# Nanobody design against a DUF952 domain-containing protein

A phenylalanine at the end of a helix, next to a pair of threonines, marked the binding site on this target, a DUF952 domain-containing protein from Actinomycetota. The binder was a 126-residue nanobody. All structures and outcomes here were computed, with each design judged at its predicted interface, and none was measured.

Target sequence: MIYHLALPDDWTPGKDYRISTRGRSLGDVGFIHCSYAHQLIGVATTFYDDLSELVVVEIDPGLVGAPVKDESPDGSPPTPGDAVFPHLYGPLSPVAVTATQRWTRSPDGWVDPPIS

Starting nanobody: QVQLVESGGGSVQAGGSLRLSCAASGNLSRLAAVGWFRQAPGKEREGVAALYPGLNYKYYADSVKGRFTVSLDNAKNTVYLQMNSLKPEDTALYYCAAGGRGRISDYKDFDKANYWGQGTQVTVSA

Computed backbone of the complex, before any changes:
């Protein structure tokens, strides 16, 4: 499973989703930024520490119908020693979404992402 | 609050090396991004290299990939820029910069950094 962190105001269940990351579209970036489970806290803490809530979107990469590539965050080939992230090169179809959960930021920060 | 103080600038011949340091008053690992910008006379300021500690990711501008290395020493609260194979085109005023968590909304938005050093001059002669 791969995951996407969506803003609550940007997420509409049952529709194609075309937002790559906060403030940037799929068309602007060329792919949708996704994460593996172990990367969720780092992404939330780095980019969303000013927010109190996110939508955690669980995605089956076998159902997305578009390429998923493990790359550096900027879309370049992997660099040894750096983390790679799954990038979805197309819109996120609702058929690939296996779960959505609200993730509320605690007083201690972004902890315990709601993935099960 | 974070205060940033650069050092290590100077003059060097093409092909040489320099190491810039940026000492911080504050915990650099709790920021979204920390790294280096440069500005040559008559040019716009450009991002050179950055670290995203929470992502385990380092960014480099295409013009410096393979020649420059950014690193963070948490014990000394210091960011380094190792510059090898220097070219005259690398001549610029180099700034240490950092952005708070939530201030930087994308890894490419490092120029939205809200903490800046005073700069250190690097001059590379032919």
């Amino acid at each position: 499973m791969i995951y996407h962190l969506a803003l609550p105001d940007d997420w509409t269940p049952g529709k194609d989703y075309r937002i790559s990351t906060r403030g940037r579209s799929l068309g602007d970036v060329g792919f949708i930024h996704c994460s593996y489970a172990h990367q969720l806290i780092g992404v939330a803490t780095t980019f969303y520490d000013d927010l109190s809530e996110l939508v955690v979107v669980e995605i089956d990469p076998g159902l997305v119908g578009a390429p998923v590539k493990d790359e550096s965050p900027d879309g370049s080939p992997p660099t040894p020693g750096d983390a790679v992230f799954p990038h979805l090169y197309g819109p996120l179809s609702p058929v690939a979404v296996t779960a959505t959960q609200r993730w509320t930021r605690s007083p201690d920060g972004w902890v315990d992402p709601p993935i099960s | 609050q974070v205060q940033l103080v650069e050092s290590g600038g100077g003059s060097v011949q093409a092909g040489g090396s320099l190491r810039l340091s940026c000492a911080a008053s504050g915990n650099l690992s709790r920021l979204a991004a920390v790294g280096w910008f440069r500005q040559a006379p008559g040019k716009e300021r450009e991002g050179v290299a950055a670290l995203y500690p929470g992502l385990n990711y380092k960014y480099y501008a295409d013009s410096v990939k393979g020649r420059f290395t950014v690193s963070l020493d948490n014990a000394k609260n210091t960011v380094y820029l190792q510059m090898n194979s220097l070219k005259p085109e690398d001549t610029a005023l180099y700034y240490c910069a950092a952005g708070g968590r939530g201030r930087i909304s994308d890894y490419k938005d490092f120029d939205k950094a809200n903490y800046w050093g005073q700069g250190t001059q690097v001059t590379v002669s032919a």

Residues are numbered sequentially along each chain, without an antibody numbering scheme. In the starting model, the nanobody's CDR2 placed L55 against target V43, T46, F47 and F85, and Y57 against target P73. Its N56 and K58 hydrogen-bonded to the target's G81–A83 loop, where K58 also formed a salt bridge with D82. CDR3 ran from the helix around target T46 to target R24, and CDR1 touched the helix through A32.

Each step made replacements in the nanobody and was compared with the parent, the best design up to that point.

Step 1. Incorporating R101H/G102K was predicted to reduce affinity sharply. In the parent's CDR3, R101 lay against target T45 and D49, and G102 made a backbone-to-backbone hydrogen bond with target T46. H101 kept D49 but traded T45 for T46, while K102 rested on target D50 without the backbone bond. Binder K58 also lost its hydrogen bond and salt bridge to target D82. The damage could not be assigned to either replacement alone, and the parent was kept.

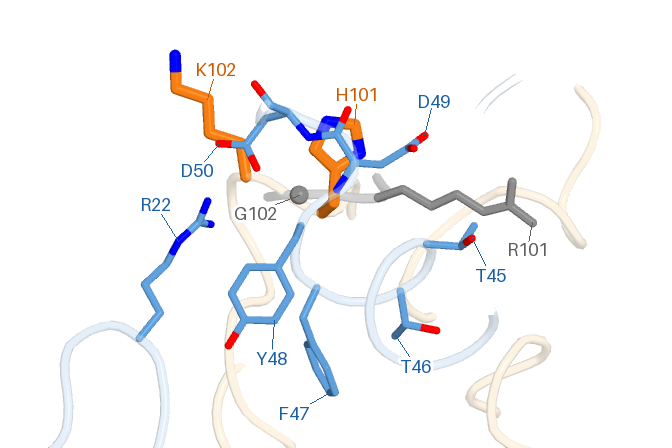
R101H/G102K beside target T45, T46, D49 and D50, with old side chains in gray, new ones in orange and target residues in blue. Throughout, dashed lines are the polar contacts of just the one model drawn; a bond that most other predictions lack is treated as absent in the text.

Step 2. The change was A32V, in CDR1, and the modelled hold on the target was neither tighter nor looser. The alanine had touched target T46, and the larger valine reached T45 as well. Binder I104 gained packing on target F47, but G102 lost its backbone bond to target T46. These gains and losses may have cancelled, and A32 was retained.

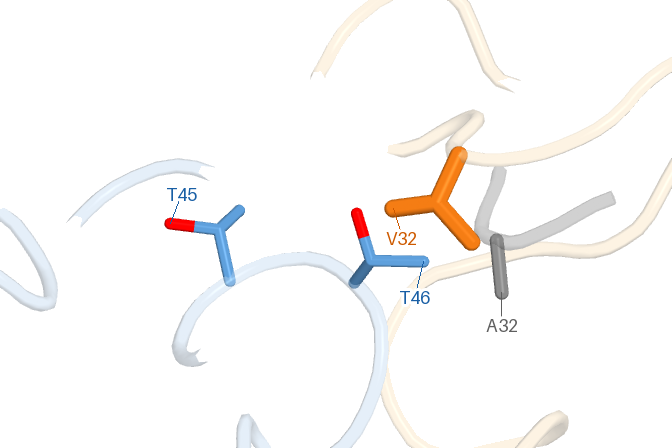
A32V with target T45 and T46.

Step 3. For G54N, in CDR2, predicted binding to the target was steady. The glycine had only grazed target G42 and T46, and the asparagine added just a faint contact with T45. The salt bridge from binder K58 to target D82 disappeared, which suggested that losing this bridge need not be costly. The replacement was not adopted.

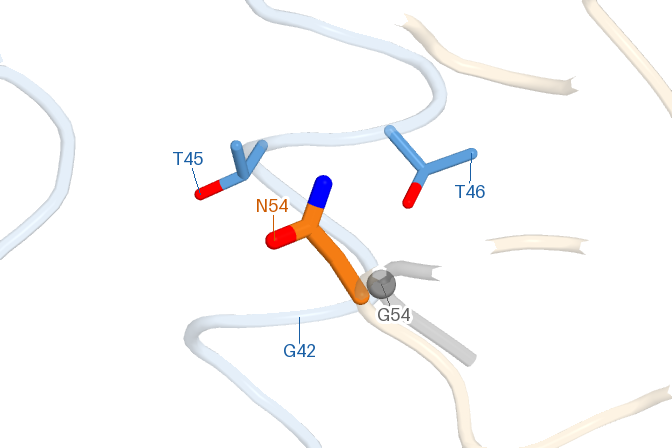
G54N near target G42, T45 and T46.

Step 4. In silico, G102R/Y107K lowered affinity for the target. Y107 in CDR3 had nestled against target H33, F47 and P73, a ring-rich surface suited to an aromatic side chain, whereas K107 found no stable partner. R102 lacked the backbone bond to target T46 and only brushed F47. The nanobody shifted, bringing its R103 onto target T21 and H33, with a hydrogen bond to T21. Meanwhile binder R101 left target T45 and D49, and the K58 salt bridge broke. Either replacement could have been responsible, and both were dropped.

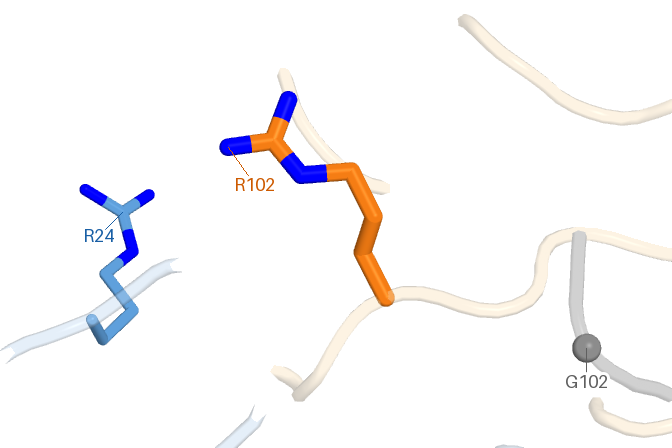
G102R with target R24, the old binder superimposed on the new pose.

Step 5. Incorporating G102L was expected to reduce affinity. The backbone bond to target T46 was lost, the leucine hardly met target F47, and the nanobody moved. Binder R101 left target T45 and approached the like-charged R22, while the links from binder N56 to target G81 and from K58's charge to D82 were lost. Binder I104 did gain target F47. This lone replacement suggested that glycine's small size or flexibility let the CDR3 backbone sit against the helix. G102 stayed.

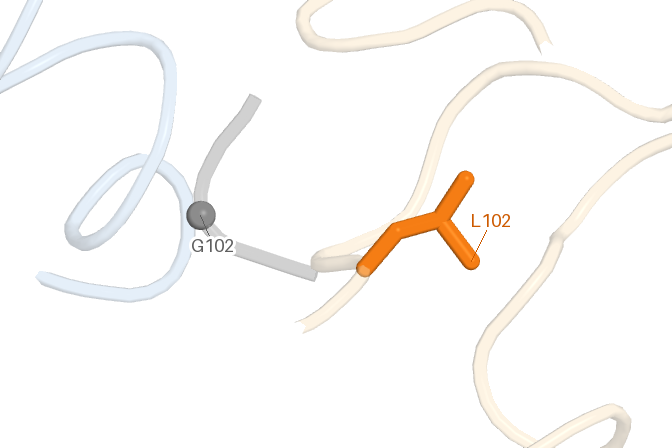
G102L, with the old binder superimposed on the new pose and no target residue near enough to draw.

Step 6. The change was D106E, in CDR3, and the predicted hold on the target stayed about the same. Both acids formed a salt bridge with target R24. Arginine is long and flexible, which probably let it accommodate the extra methylene of glutamate. With nothing gained, D106 was kept.

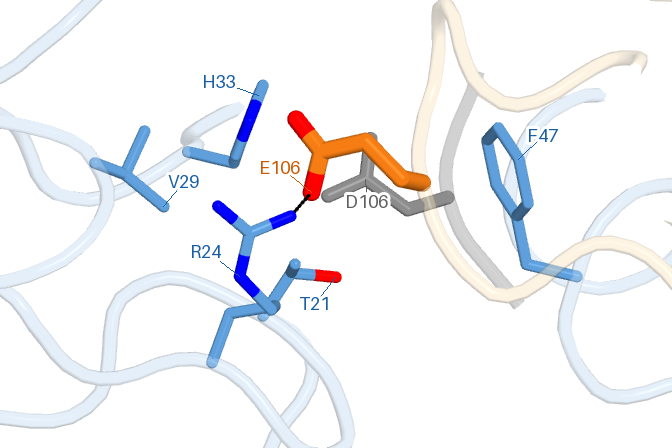
D106E with target R24 and nearby T21, V29, H33 and F47.

Step 7. For Y57L, in CDR2, computed binding to the target was lower. The leucine kept the tyrosine's contact with target P73 and added A83 and F85, although binder K58 lost its salt bridge. Wider contact therefore did not mean a better design. Aromatic rings stack well on proline, and a branched aliphatic side chain may have been a poor substitute. The parent was unchanged.

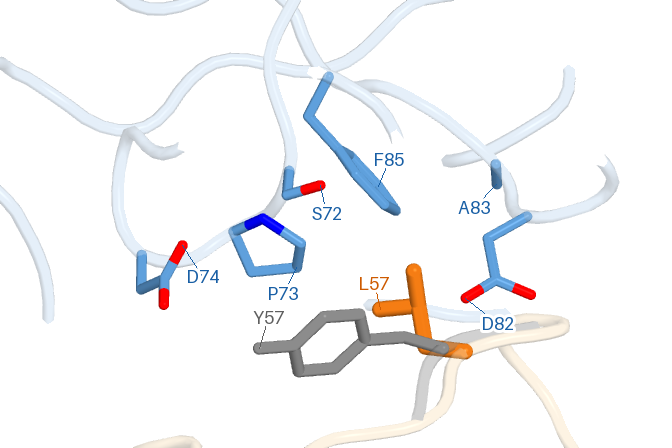
Y57L among target P73, D74, A83 and F85.

Step 8. In silico, Y57N/K108R weakened binding. N57 still touched target P73 and added a hydrogen bond to the backbone of A83, but neighbouring binder N56 lost its bond to target G81, and Y107 came off target H33. In CDR3, R108 left a positive charge near target R24, just as the lysine had. Removal of the ring at 57 was a plausible cause, though the two replacements were not separated. Neither was kept.

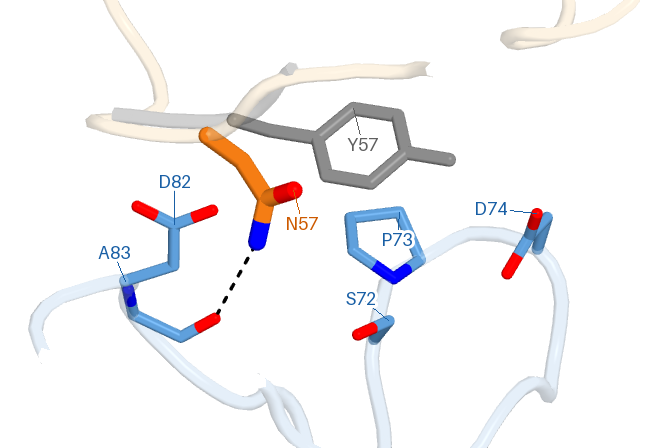
Y57N with target P73, D82 and A83.

Step 9. Incorporating Y57E/G102D was predicted to reduce affinity greatly. The complex could not be modelled with confidence, so there were no reliable new contacts to read. The pair removed both the ring on target P73 and the glycine beside T46. It also put acids near a surface already carrying D49, D50, D74 and D82, although repulsion remained only a possible explanation. The variant was discarded.

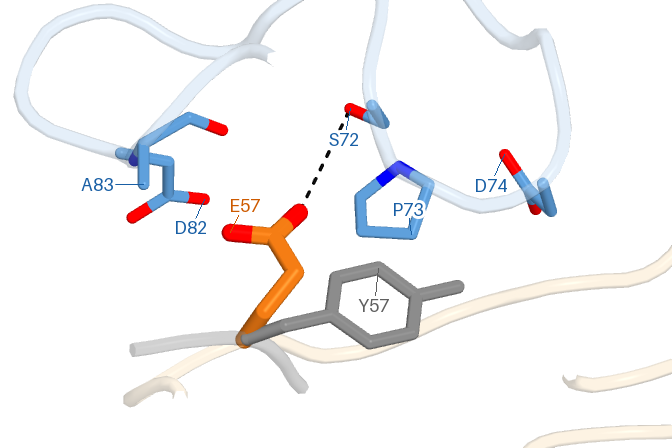
Y57E with target S72, P73, D74, D82 and A83.

Step 10. The change was A32G, and the modelled hold on the target was looser. Without the methyl group, this CDR1 position scarcely reached target T46. Binder R101 lost target T45, and K58 lost its hydrogen bond and salt bridge to target D82. A new hydrogen bond from binder R30 to the backbone of target D108 did not make up the difference. Since valine had been tolerated, the position seemed to need at least a small side chain against the helix. A32 remained.

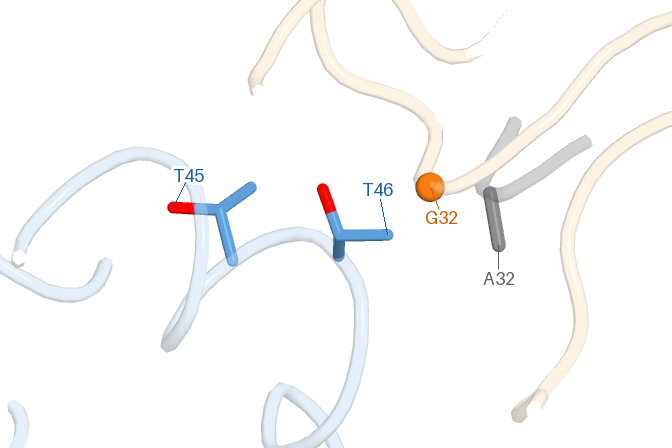
A32G next to target T45 and T46.

Step 11. For R101K/K108L, predicted binding to the target was higher. K101 lay on target T45 and D49 as the arginine had. L108 had no consistent target contact in this model, but it removed the positive charge that had sat near target R24. Binder I104 also gained packing on target F47. Relief of repulsion was a reasonable explanation, though neither replacement was tested alone. This design became the parent.

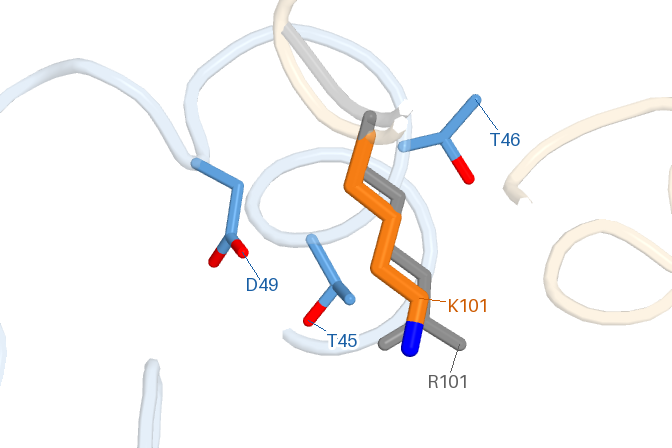
R101K against target T45, T46 and D49.

Step 12. In silico, K101P lowered affinity for the target substantially. The proline still touched target D49 but no longer T45. Next door, binder G102 lost its backbone bond to target T46, and K58 lost its backbone bond to target D82. Proline is short and restricts the main chain, so it probably disturbed the way CDR3 lay along the helix. K101 was retained.

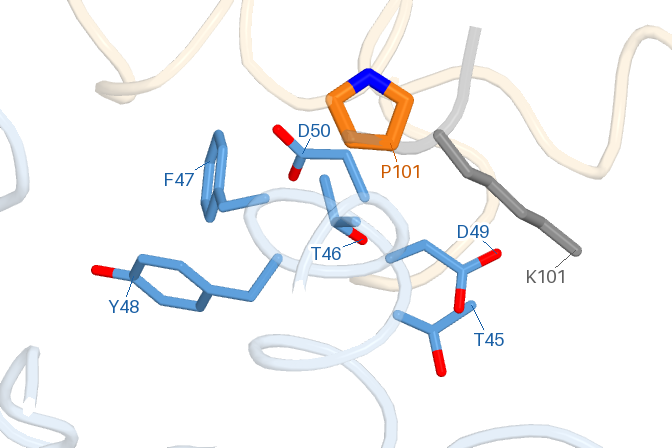
K101P with target T45, T46, F47 and D49.

Step 13. Incorporating I104L, in CDR3, was expected to reduce affinity. The isoleucine had sat against target T46 and F47, whereas the leucine only skimmed F47. The two side chains are alike in size and hydrophobicity, so the difference probably lay in shape, with isoleucine's branch close to the backbone fitting better. I104 stayed.

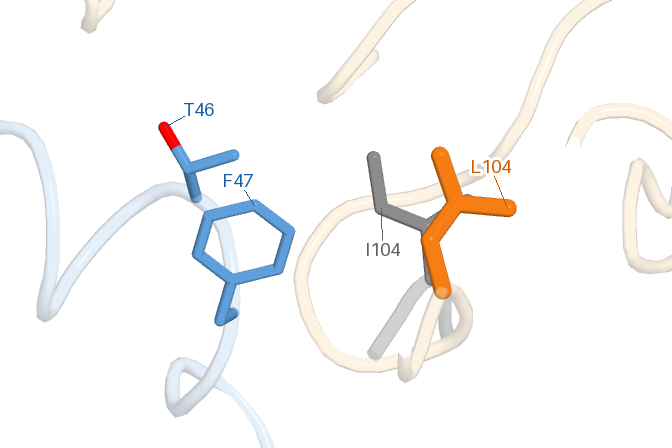
I104L beside target T46 and F47.

Step 14. The change was Y57W, and the predicted hold on the target was tighter. The tryptophan kept the contact with target P73 and extended it to D74. Its broader ring presumably covered more of this loop while preserving the aromatic face that leucine, asparagine and glutamate had lacked. The gain belonged to this single replacement, which joined R101K/K108L in the new parent.

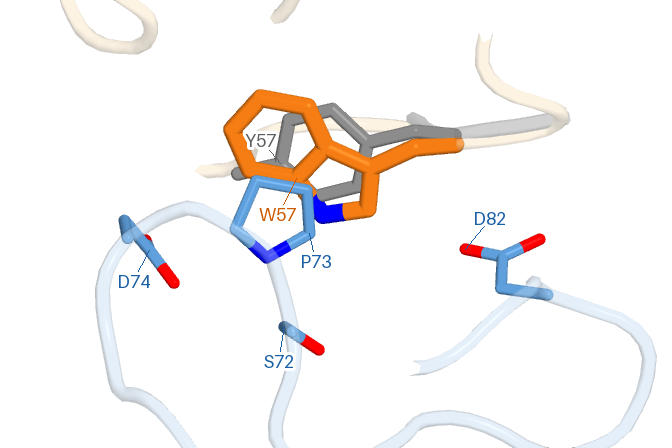
Y57W with target S72, P73, D74 and D82.

Step 15. For G54N/S105G, modelled binding to the target was lower. N54 now pressed on target G42. In CDR3, S105 had lightly touched target T21, R22 and F47, and G105 only grazed R24. The nanobody shifted, bringing its Y52 onto target T46 and its I104 onto T21. Binder K101 exchanged its packing on target T45 and D49 for a salt bridge with D50, and D106 lost its bridge to target R24. G54N alone had been neutral, which cast suspicion on S105G or the combination, although that earlier test used a different parent. Neither was carried forward.

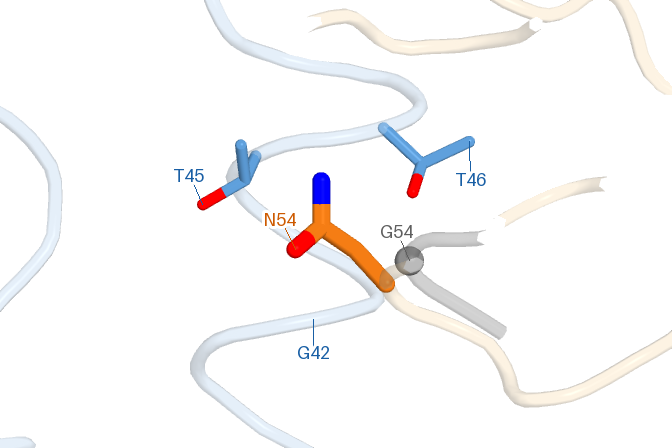
G54N alongside target G42, T45 and T46.

Step 16. In silico, Y52F/K101P weakened binding. Y52 in CDR2 had no stable target contact, and F52 made only a glancing one with T46. P101 gave up target T45 and D49 and just brushed T46 and F47. In the shifted pose, binder I104 reached target T21, while Y107 gained target D74 and lost H33. The decline was consistent with the earlier proline result, and the role of Y52F remained unresolved. The parent was kept.

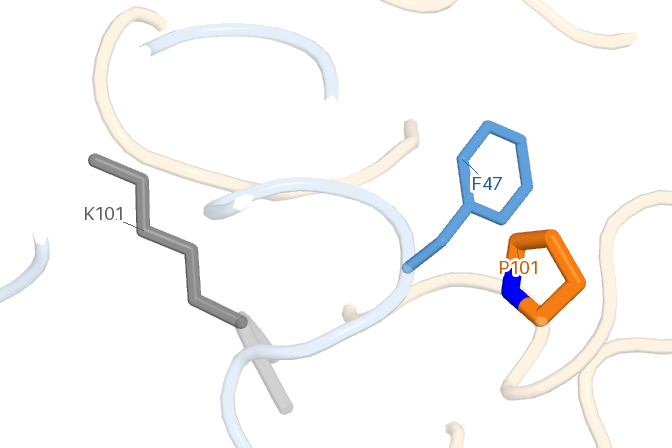
K101P with target F47, the old binder superimposed on the new pose.

Step 17. Incorporating K101P alone into the W57 parent was predicted to reduce affinity sharply. As in step 12, the proline held target D49 but lost T45, and binder G102 lost its backbone bond to target T46. This time binder I104 also came off target F47. The tryptophan in CDR2 evidently did not offset the disturbance to CDR3, and the replacement was rejected.

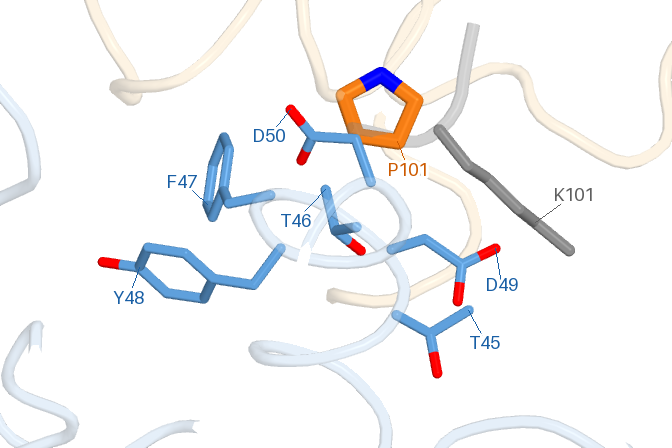
K101P with the target stretch from T45 to D50.

The best design overall was the one from step 14, carrying Y57W/R101K/K108L. It was predicted to bind far better than the starting nanobody, and its interface was modelled with confidence. In that model, binder L108 also lay against target D74.

Final nanobody: QVQLVESGGGSVQAGGSLRLSCAASGNLSRLAAVGWFRQAPGKEREGVAALYPGLNWKYYADSVKGRFTVSLDNAKNTVYLQMNSLKPEDTALYYCAAGGKGRISDYLDFDKANYWGQGTQVTVSA

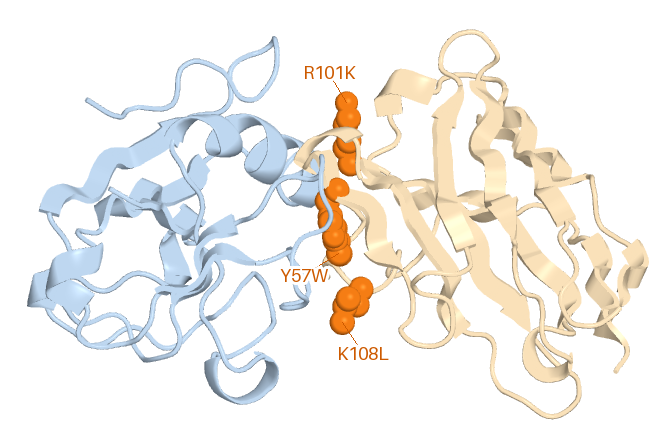
The whole final complex, with the target in pale blue, the nanobody in pale orange and side chains that differ from the start as orange spheres.

## What the predictions favored

Along the target's T45–F47 helix, the predictions favored a close-lying CDR3. This meant a long, flexible, basic side chain at binder 101 across target T45 and D49, glycine at 102 for the backbone bond to T46, and isoleucine at 104 on F47. Alanine or valine suited binder 32.

At target P73 and D74, they favored an aromatic residue at binder 57, with tryptophan ahead of tyrosine. Near target R24, either acid served at binder 106, and the best design had an uncharged leucine at 108, though its benefit was never separated from R101K.

The final interface also rested on binder L55 against the target's hydrophobic patch, N56 and K58 along the G81–A83 loop, and Y107 against H33, F47 and P73. The first three were never varied, and Y107 was replaced only as part of a pair.

The predictions argued against proline at binder 101, larger residues at 102, leucine at 104, glycine at 32 and loss of the ring at 57. Every variant that shifted the pose also fared worse, despite the new contacts it made.